Antibody mutations against a Clostridium helix-turn-helix domain

The antibody covers a mostly helical surface on a helix-turn-helix domain protein from Clostridium. This patch joins the start of the chain to a stretch near its end, mixing charged side chains with greasy ones.

Target sequence: MIKETRQEKRITQSKLARNLGISKGYLSKLEKHPSLCNPNVNLILKLSKELTVDPVKIFLYFIKEKKN

Starting heavy and light variable domains: VH: QVQLVQSGAEVKKPGSSVKVSCKASGGDFDFFDFSWVRQAPGQGLEWMGRIFPYLGTTNYAQKFQGRVTITADKSTSTAYMELSSLRSEDTAVYYCARDLELDGGKLYLPLYWGQGTLVTVSS VL: DIQMTQSPSSVSASVGDRVTITCRASQGISNYLAWYQQTPGKAPKLLIYAASTLQSGVPSRFSGSGSGTDFTLTISSLQPEDFATYYCQQFYSNPLTFGPGTKVDIK

Structure prediction before any mutation:
């Protein structure tokens, strides 16, 4: 969902990484391998703001394949 | 690119139900909202409701509340719209659309559309 | 529900003409207005959202303006592929509502 939304809104990976204050490599991992990432609440809120998407949906996206 | 492919045209009798499918490909299905919009012959567009597939949560236009049921099957990336107690005025092309989300989930509008499904209700 | 009206209901124009379509909301909707193009037998296509934001892949001859209750879609130089019906749509509040459409025919 993150990569698709970024592309729909015509935001480059470099621009989004810069606005989030993270490396382009880490953003690539967030987009491709969300189950291997543990973004903190502040990063989820920044993603929501930059992508204009409900932060609850971003949270659910990162936990969707995690086993309890 | 998201592509939406809908089920084929149907001819129904008054009082029956119809269930139209919308299969999504080329993107995440679970985390985007899907709307259903209909268009009667020679008429404008009418929004019916929306689903968020991951949670199965729905919102219906009040006009259709009680007659419309929108569902999603995450395992097949397919949304469904079922309209019951059909009348001749329900004759329309039914579209599914994947919505564009804005303002932190407060605003939505149809962005990518399926090809439409003609439902004819003949008395 | 927010009612949307459009003017004119139809227009005949030549290739290269400037075409202007207006849309009016029954109450203030800020800039939460979208424009769609529909050719016969096809699904609608998003052209503009938030009154003036051009959707990706839409030609720059399309532009939108307005806020509050009055909105305008402009085609600066009509092309053969632009003959279609154009709908405005508010996304300020549910239910989403569409205008009745404006048919643009090539003369």
């Amino acid at each position: 969902m993150i990569k698709e939304t970024r592309q729909e809104k015509r935001i480059t990976q470099s621009k989004l990484a810069r606005n989030l204050g993270i490396s382009k490599g880490y953003l690539s991992k967030l987009e491709k391998h969300p189950s291997l990432c543990n973004p903190n609440v502040n990063l989820i809120l920044k993603l929501s703001k930059e992508l204009t998407v409900d932060p609850v949906k971003i949270f659910l996206y990162f936990i969707k394949e995690k086993k309890n | 690119q998201v592509q939406l492919v809908q089920s084929g045209a149907e001819v129904k009798k008054p009082g029956s139900s119809v269930k139209v499918s919308c299969k999504a490909s080329g993107g995440d299905f679970d985390f985007f909202d899907f709307s259903w919009v209909r268009q009667a012959p020679g008429q404008g567009l009418e929004w019916m409701g929306r689903i968020f597939p991951y949670l199965g949560t729905t919102n219906y236009a009040q006009k259709f509340q009680g007659r419309v049921t929108i569902t999603a099957d995450k395992s097949t990336s397919t949304a469904y719209m079922e309209l019951s107690s059909l009348r001749s005025e329900d004759t329309a092309v039914y579209y599914c659309a994947r919505d564009l989300e804005l303002d932190g989930g407060k605003l939505y509008l149809p962005l990518y559309w399926g090809q439409g499904t003609l439902v004819t209700v003949s008395s | 529900d927010i009612q949307m009206t459009q003017s004119p209901s139809s227009v005949s124009a030549s290739v290269g003409d400037r075409v202007t379509i207006t849309c009016r909301a029954s109450q203030g909707i800020s800039n939460y207005l979208a424009w769609y193009q529909q050719t016969p037998g096809k699904a609608p296509k998003l052209l503009i959202y938030a009154a003036s934001t051009l959707q990706s892949g839409v030609p720059s001859r399309f532009s939108g303006s307005g806020s509050g209750t009055d909105f305008t879609l402009t085609i600066s130089s009509l092309q053969p592929e632009d003959f279609a019906t154009y709908y405005c749509q508010q996304f300020y509040s549910n239910p989403l509502t569409f205008g009745p459409g404006t048919k643009v025919d090539i003369k």

Every structure and outcome here is computed, with nothing measured. Numbering runs sequentially along each chain, and residues marked heavy or light are the antibody's. Each step mutates the parent sequence, the best design so far.

1. Would heavy F52Q bind more weakly than the parent sequence, or more strongly? Result: far more weakly, by prediction. Heavy Phe52 lies against target Lys57, and with glutamine the antibody cannot be placed reliably. A flat ring probably supports the lysine's hydrocarbon stem better than a polar amide does.

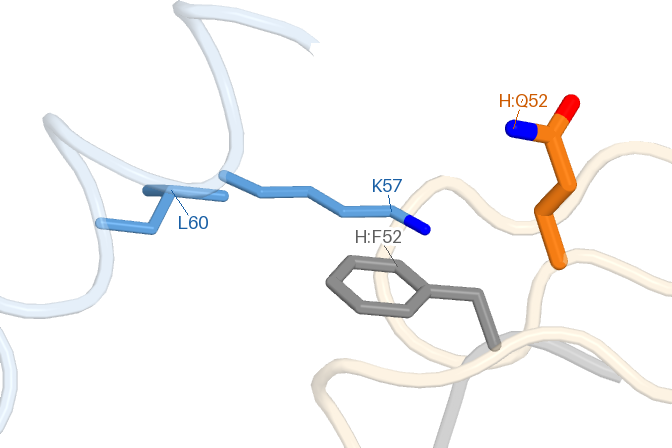
Heavy F52Q near target Lys57 and Leu60, with the old side chain gray, the new one orange and target residues blue. Here and below, any dashes link polar atoms that lie close in one sampled model; the description keeps to bonds found in a majority of the models.

2. Should heavy G27T bind worse than the parent sequence? Result: no, it is expected to bind better. Heavy Gly27 only grazes target Glu4, whereas threonine hydrogen-bonds to it. A hydroxyl suits a carboxylate, which likely explains the gain. G27T is carried forward.

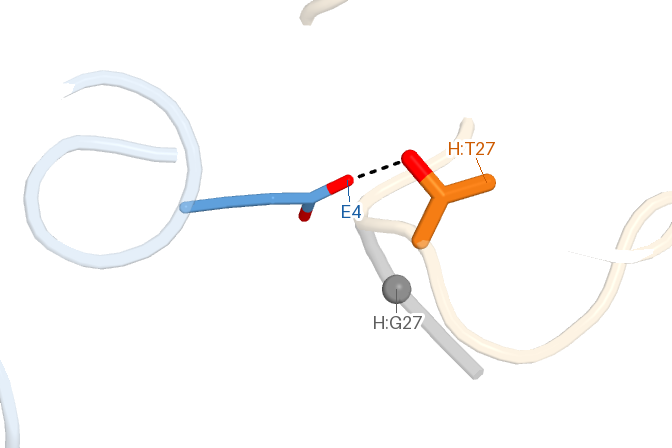
Heavy G27T beside target Glu4.

3. Do heavy F31Y, F32Y and E101D together weaken or strengthen the grip? Result: they greatly weaken it in the model. In the parent, heavy Phe31 rests on target Met1, Leu60, Tyr61 and Lys64, and heavy Phe32 on Met1 and Glu4. Heavy Glu101 forms a salt bridge with target Lys57 and hydrogen-bonds to the backbone of Asp54. The variant has no dependable placement. Aspartate may be too short, or the new hydroxyls may crowd the interface.

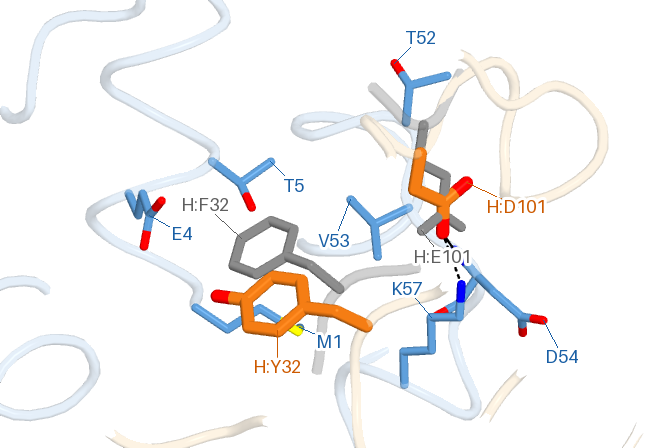
Heavy E101D and F32Y amid target Met1, Glu4, Thr5, Thr52, Val53, Asp54 and Lys57.

4. What do heavy Y112S and light S56E do to affinity? Result: they lower the predicted affinity. Heavy Tyr112 brushes target Glu8, and serine loses that touch. Light Glu56, like the serine before it, only skims target Arg10 despite its complementary charge. Heavy Asp30 gains a salt bridge to target Lys64, so the contacts leave the decline largely unexplained.

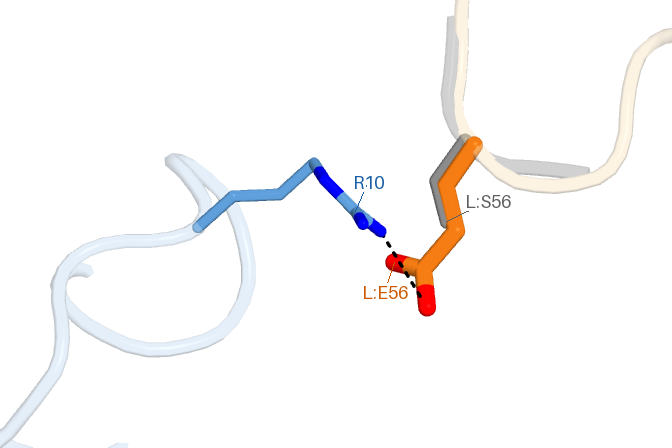
Light S56E beside target Arg10.

5. Would heavy D33F be preferred over the parent sequence? Result: no, the parent is predicted to bind far better. Heavy Asp33 pairs with target Lys57, while phenylalanine finds no lasting partner. Heavy Tyr108 also loses its hydrogen bond to that lysine. New backbone hydrogen bonds from heavy Phe31 and Gly104 apparently cannot make up for the missing charge.

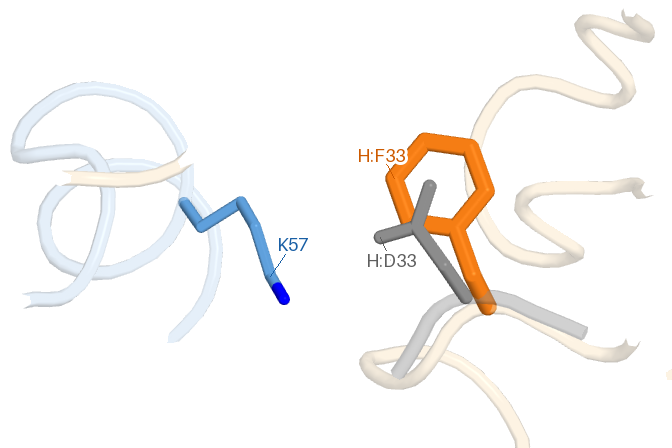
Heavy D33F beside target Lys57.

6. Would heavy F52D with L102T bind more weakly or more strongly? Result: much more weakly, the model suggests. The ring against target Lys57 goes, as does the leucine that skims target Lys9 and Thr52, and the binding position becomes uncertain. Given step 1, losing the ring may be enough, even with an acid in its place.

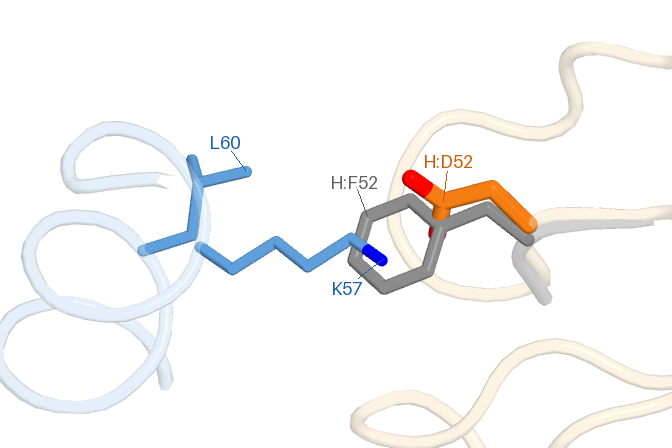
Heavy F52D near target Lys57 and Leu60, with the variant laid onto the earlier design's pose.

7. Should heavy F32M, Y54F and G104F bind worse than the parent sequence? Result: yes, worse by prediction. Heavy Met32 still meets target Met1 and Glu4, and heavy Phe54 still meets target Leu60 and Lys64. Heavy Phe104 keeps glycine's backbone hydrogen bond to target Thr52 and now leans on Ser48, Lys49 and Thr52. These contacts do not account for the drop.

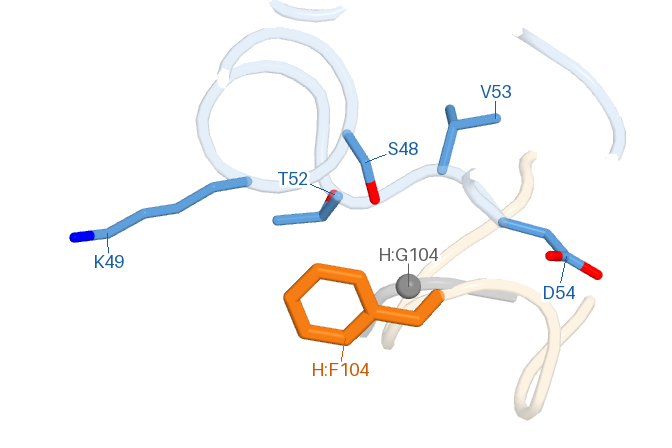
Heavy G104F among target Ser48, Lys49, Thr52, Val53 and Asp54.

8. Does heavy K106R weaken or strengthen the grip? Result: neither, the modelled grip is essentially unchanged. Neither side chain engages the target consistently, and the positive charge is preserved, so the interface probably notices little.

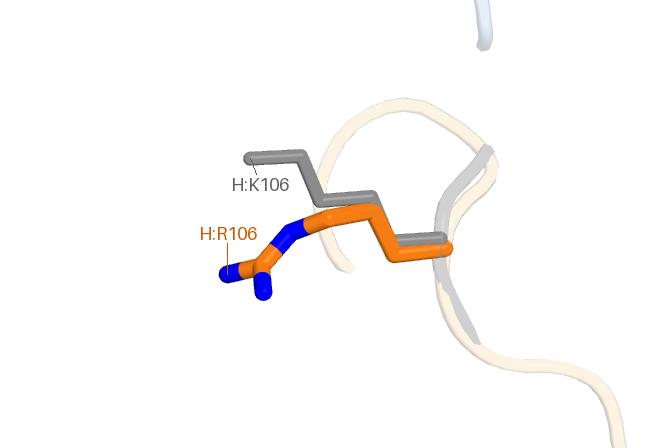
Heavy K106R, with no target residue close enough to draw.

9. What does heavy L55V do to affinity? Result: nothing meaningful, as predicted affinity holds steady. Heavy Leu55 sits against target Leu60, which the shorter valine only just reaches. Close packing here seems to matter little, and the parent keeps leucine.

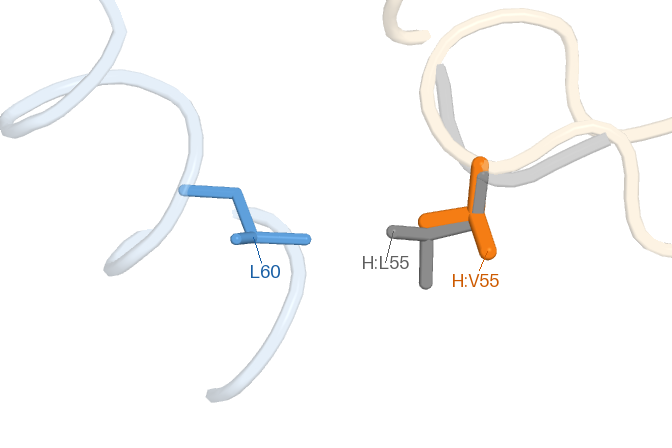
Heavy L55V beside target Leu60.

10. Would heavy L55F with G105A be preferred? Result: no, the parent is expected to bind better. Heavy Phe55 keeps the contact with target Leu60. Heavy Ala105 presses on target Asp54, where glycine only brushed Thr52, Val53 and Asp54. Elsewhere, heavy Asp30 pairs with target Lys64 and heavy Leu111 meets Glu8, but heavy Asp28 nears the like-charged Glu4. Crowding by either mutation is possible, though the cause is unclear.

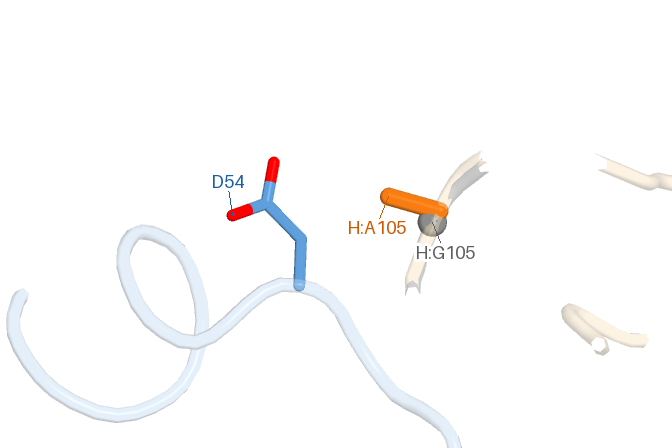
Heavy G105A beside target Asp54.

11. Would heavy F31Y alone bind more weakly or more strongly? Result: probably neither, as the predictions are roughly equal. Tyrosine covers the same target Met1, Leu60, Tyr61 and Lys64, and heavy Phe52 now reaches Leu60. Phenylalanine stays, but the hydroxyl is tolerated. The loss in step 3 thus points to F32Y, E101D or the combination.

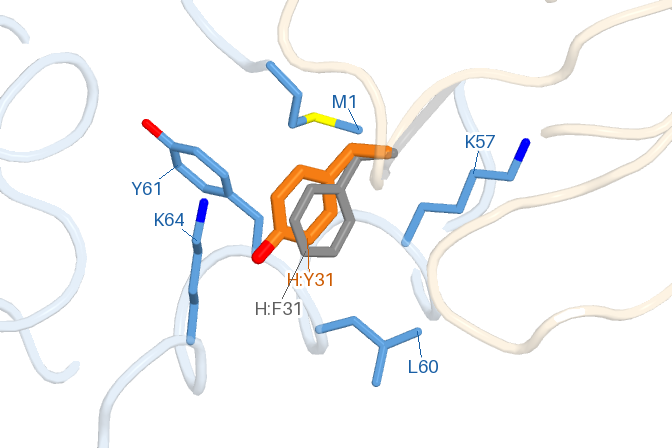
Heavy F31Y among target Met1, Lys57, Leu60, Tyr61 and Lys64.

12. Should heavy L102M with L107G bind worse than the parent sequence? Result: no, it should bind better, according to the model. Where leucine grazed target Lys9 and Thr52, the backbone of heavy Met102 hydrogen-bonds to Thr52. Heavy position 107 stays clear of the target. Heavy Leu100 settles against target Lys9 and heavy Leu111 against Glu8, although heavy Glu101 loses its packing with Lys57 and heavy Asp28 nears Glu4. The third heavy loop may be seating better overall. Both mutations are carried forward.

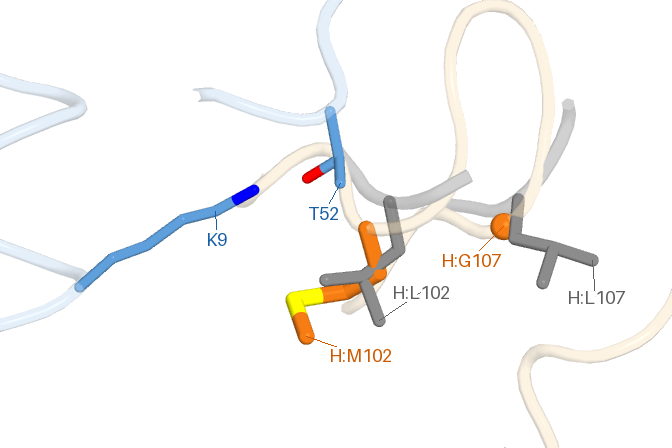
Heavy L102M and L107G, with target Lys9 and Thr52.

13. Do heavy D103N, heavy Y112F and light N94D weaken or strengthen the grip? Result: they strengthen the computed grip. Heavy Phe112 rests against target Glu8, which tyrosine only brushed, and heavy Leu100 adds contact with target Thr5. Heavy position 103 still just skims target Thr52, and light position 94 has no regular partner. Closer packing on the first helix is a plausible reason, though no mutation is isolated. All three are kept.

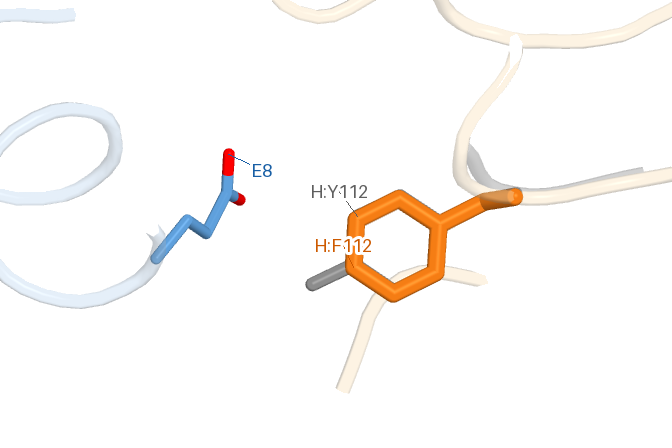
Heavy Y112F beside target Glu8.

14. What do heavy F32A and N103D do to affinity? Result: predicted affinity falls. Alanine gives up the ring's contacts with target Met1 and Glu4, while the restored heavy Asp103 still grazes Thr52. Heavy Asp28 loses a salt bridge to target Lys64, and heavy Leu100 leaves Thr5. Heavy Glu101 gains a backbone hydrogen bond to target Thr52. The missing ring is the likelier cause, but the reversal may contribute.

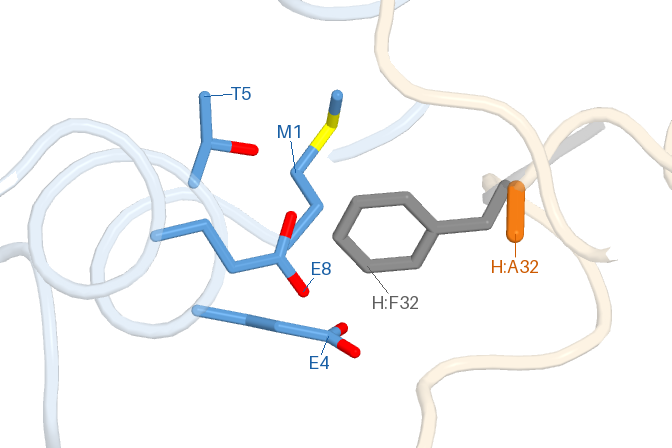
Heavy F32A near target Met1, Glu4, Thr5 and Glu8.

15. Would heavy M102F be preferred? Result: no, the parent binds better in the prediction. Phenylalanine keeps the backbone hydrogen bond to target Thr52 but loses methionine's contact with Lys9. Heavy Leu100 also leaves target Thr5 and Lys9. A rigid ring may fit here less well than a flexible chain.

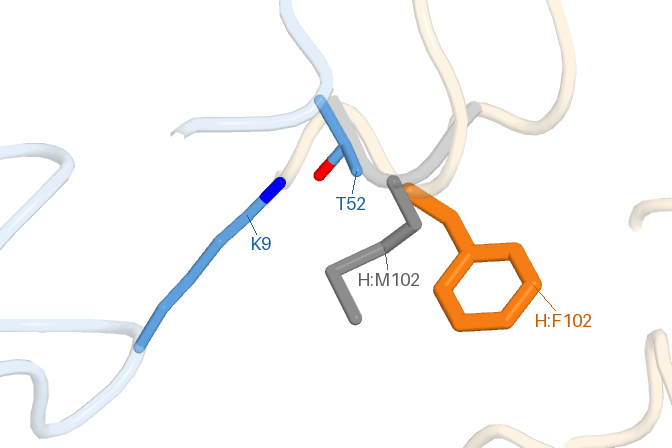
Heavy M102F near target Lys9 and Thr52.

The best design comes from step 13 and carries heavy G27T, L102M, D103N, L107G and Y112F, plus light N94D. It is predicted to bind far better than the start, and its interface is modelled with confidence.

Final sequences: VH: QVQLVQSGAEVKKPGSSVKVSCKASGTDFDFFDFSWVRQAPGQGLEWMGRIFPYLGTTNYAQKFQGRVTITADKSTSTAYMELSSLRSEDTAVYYCARDLEMNGGKGYLPLFWGQGTLVTVSS VL: DIQMTQSPSSVSASVGDRVTITCRASQGISNYLAWYQQTPGKAPKLLIYAASTLQSGVPSRFSGSGSGTDFTLTISSLQPEDFATYYCQQFYSDPLTFGPGTKVDIK

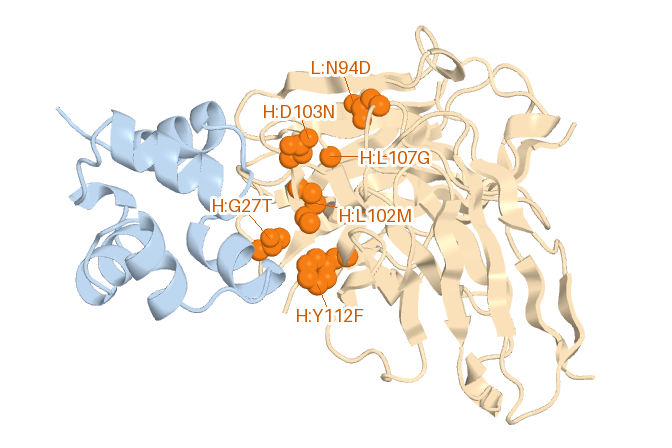
The final complex, with the target pale blue, the binder pale orange and side chains that differ from the start as orange spheres.

The predictions favor a binder that surrounds target Lys57, with acids at heavy 33 and 101, a ring at heavy 52 and a hydrogen bond from heavy Tyr108. Aromatics at heavy 31, 32 and 54 cover the patch formed by target Met1, Leu60, Tyr61 and Lys64. On the first helix, target Glu4 suits a hydroxyl at heavy 27, and heavy Arg98 pairs with Glu4 and Glu8. Heavy Leu100, Met102, Leu111 and Phe112 supply hydrophobic packing along target Thr5, Glu8 and Lys9.

The predictions argue most strongly against a polar residue at heavy 52 or losing the acid at heavy 33, and also against phenylalanine at heavy 102. Shrinking heavy Phe32 or enlarging heavy Gly104 and Gly105 looks risky too, although those changes appear only alongside other mutations.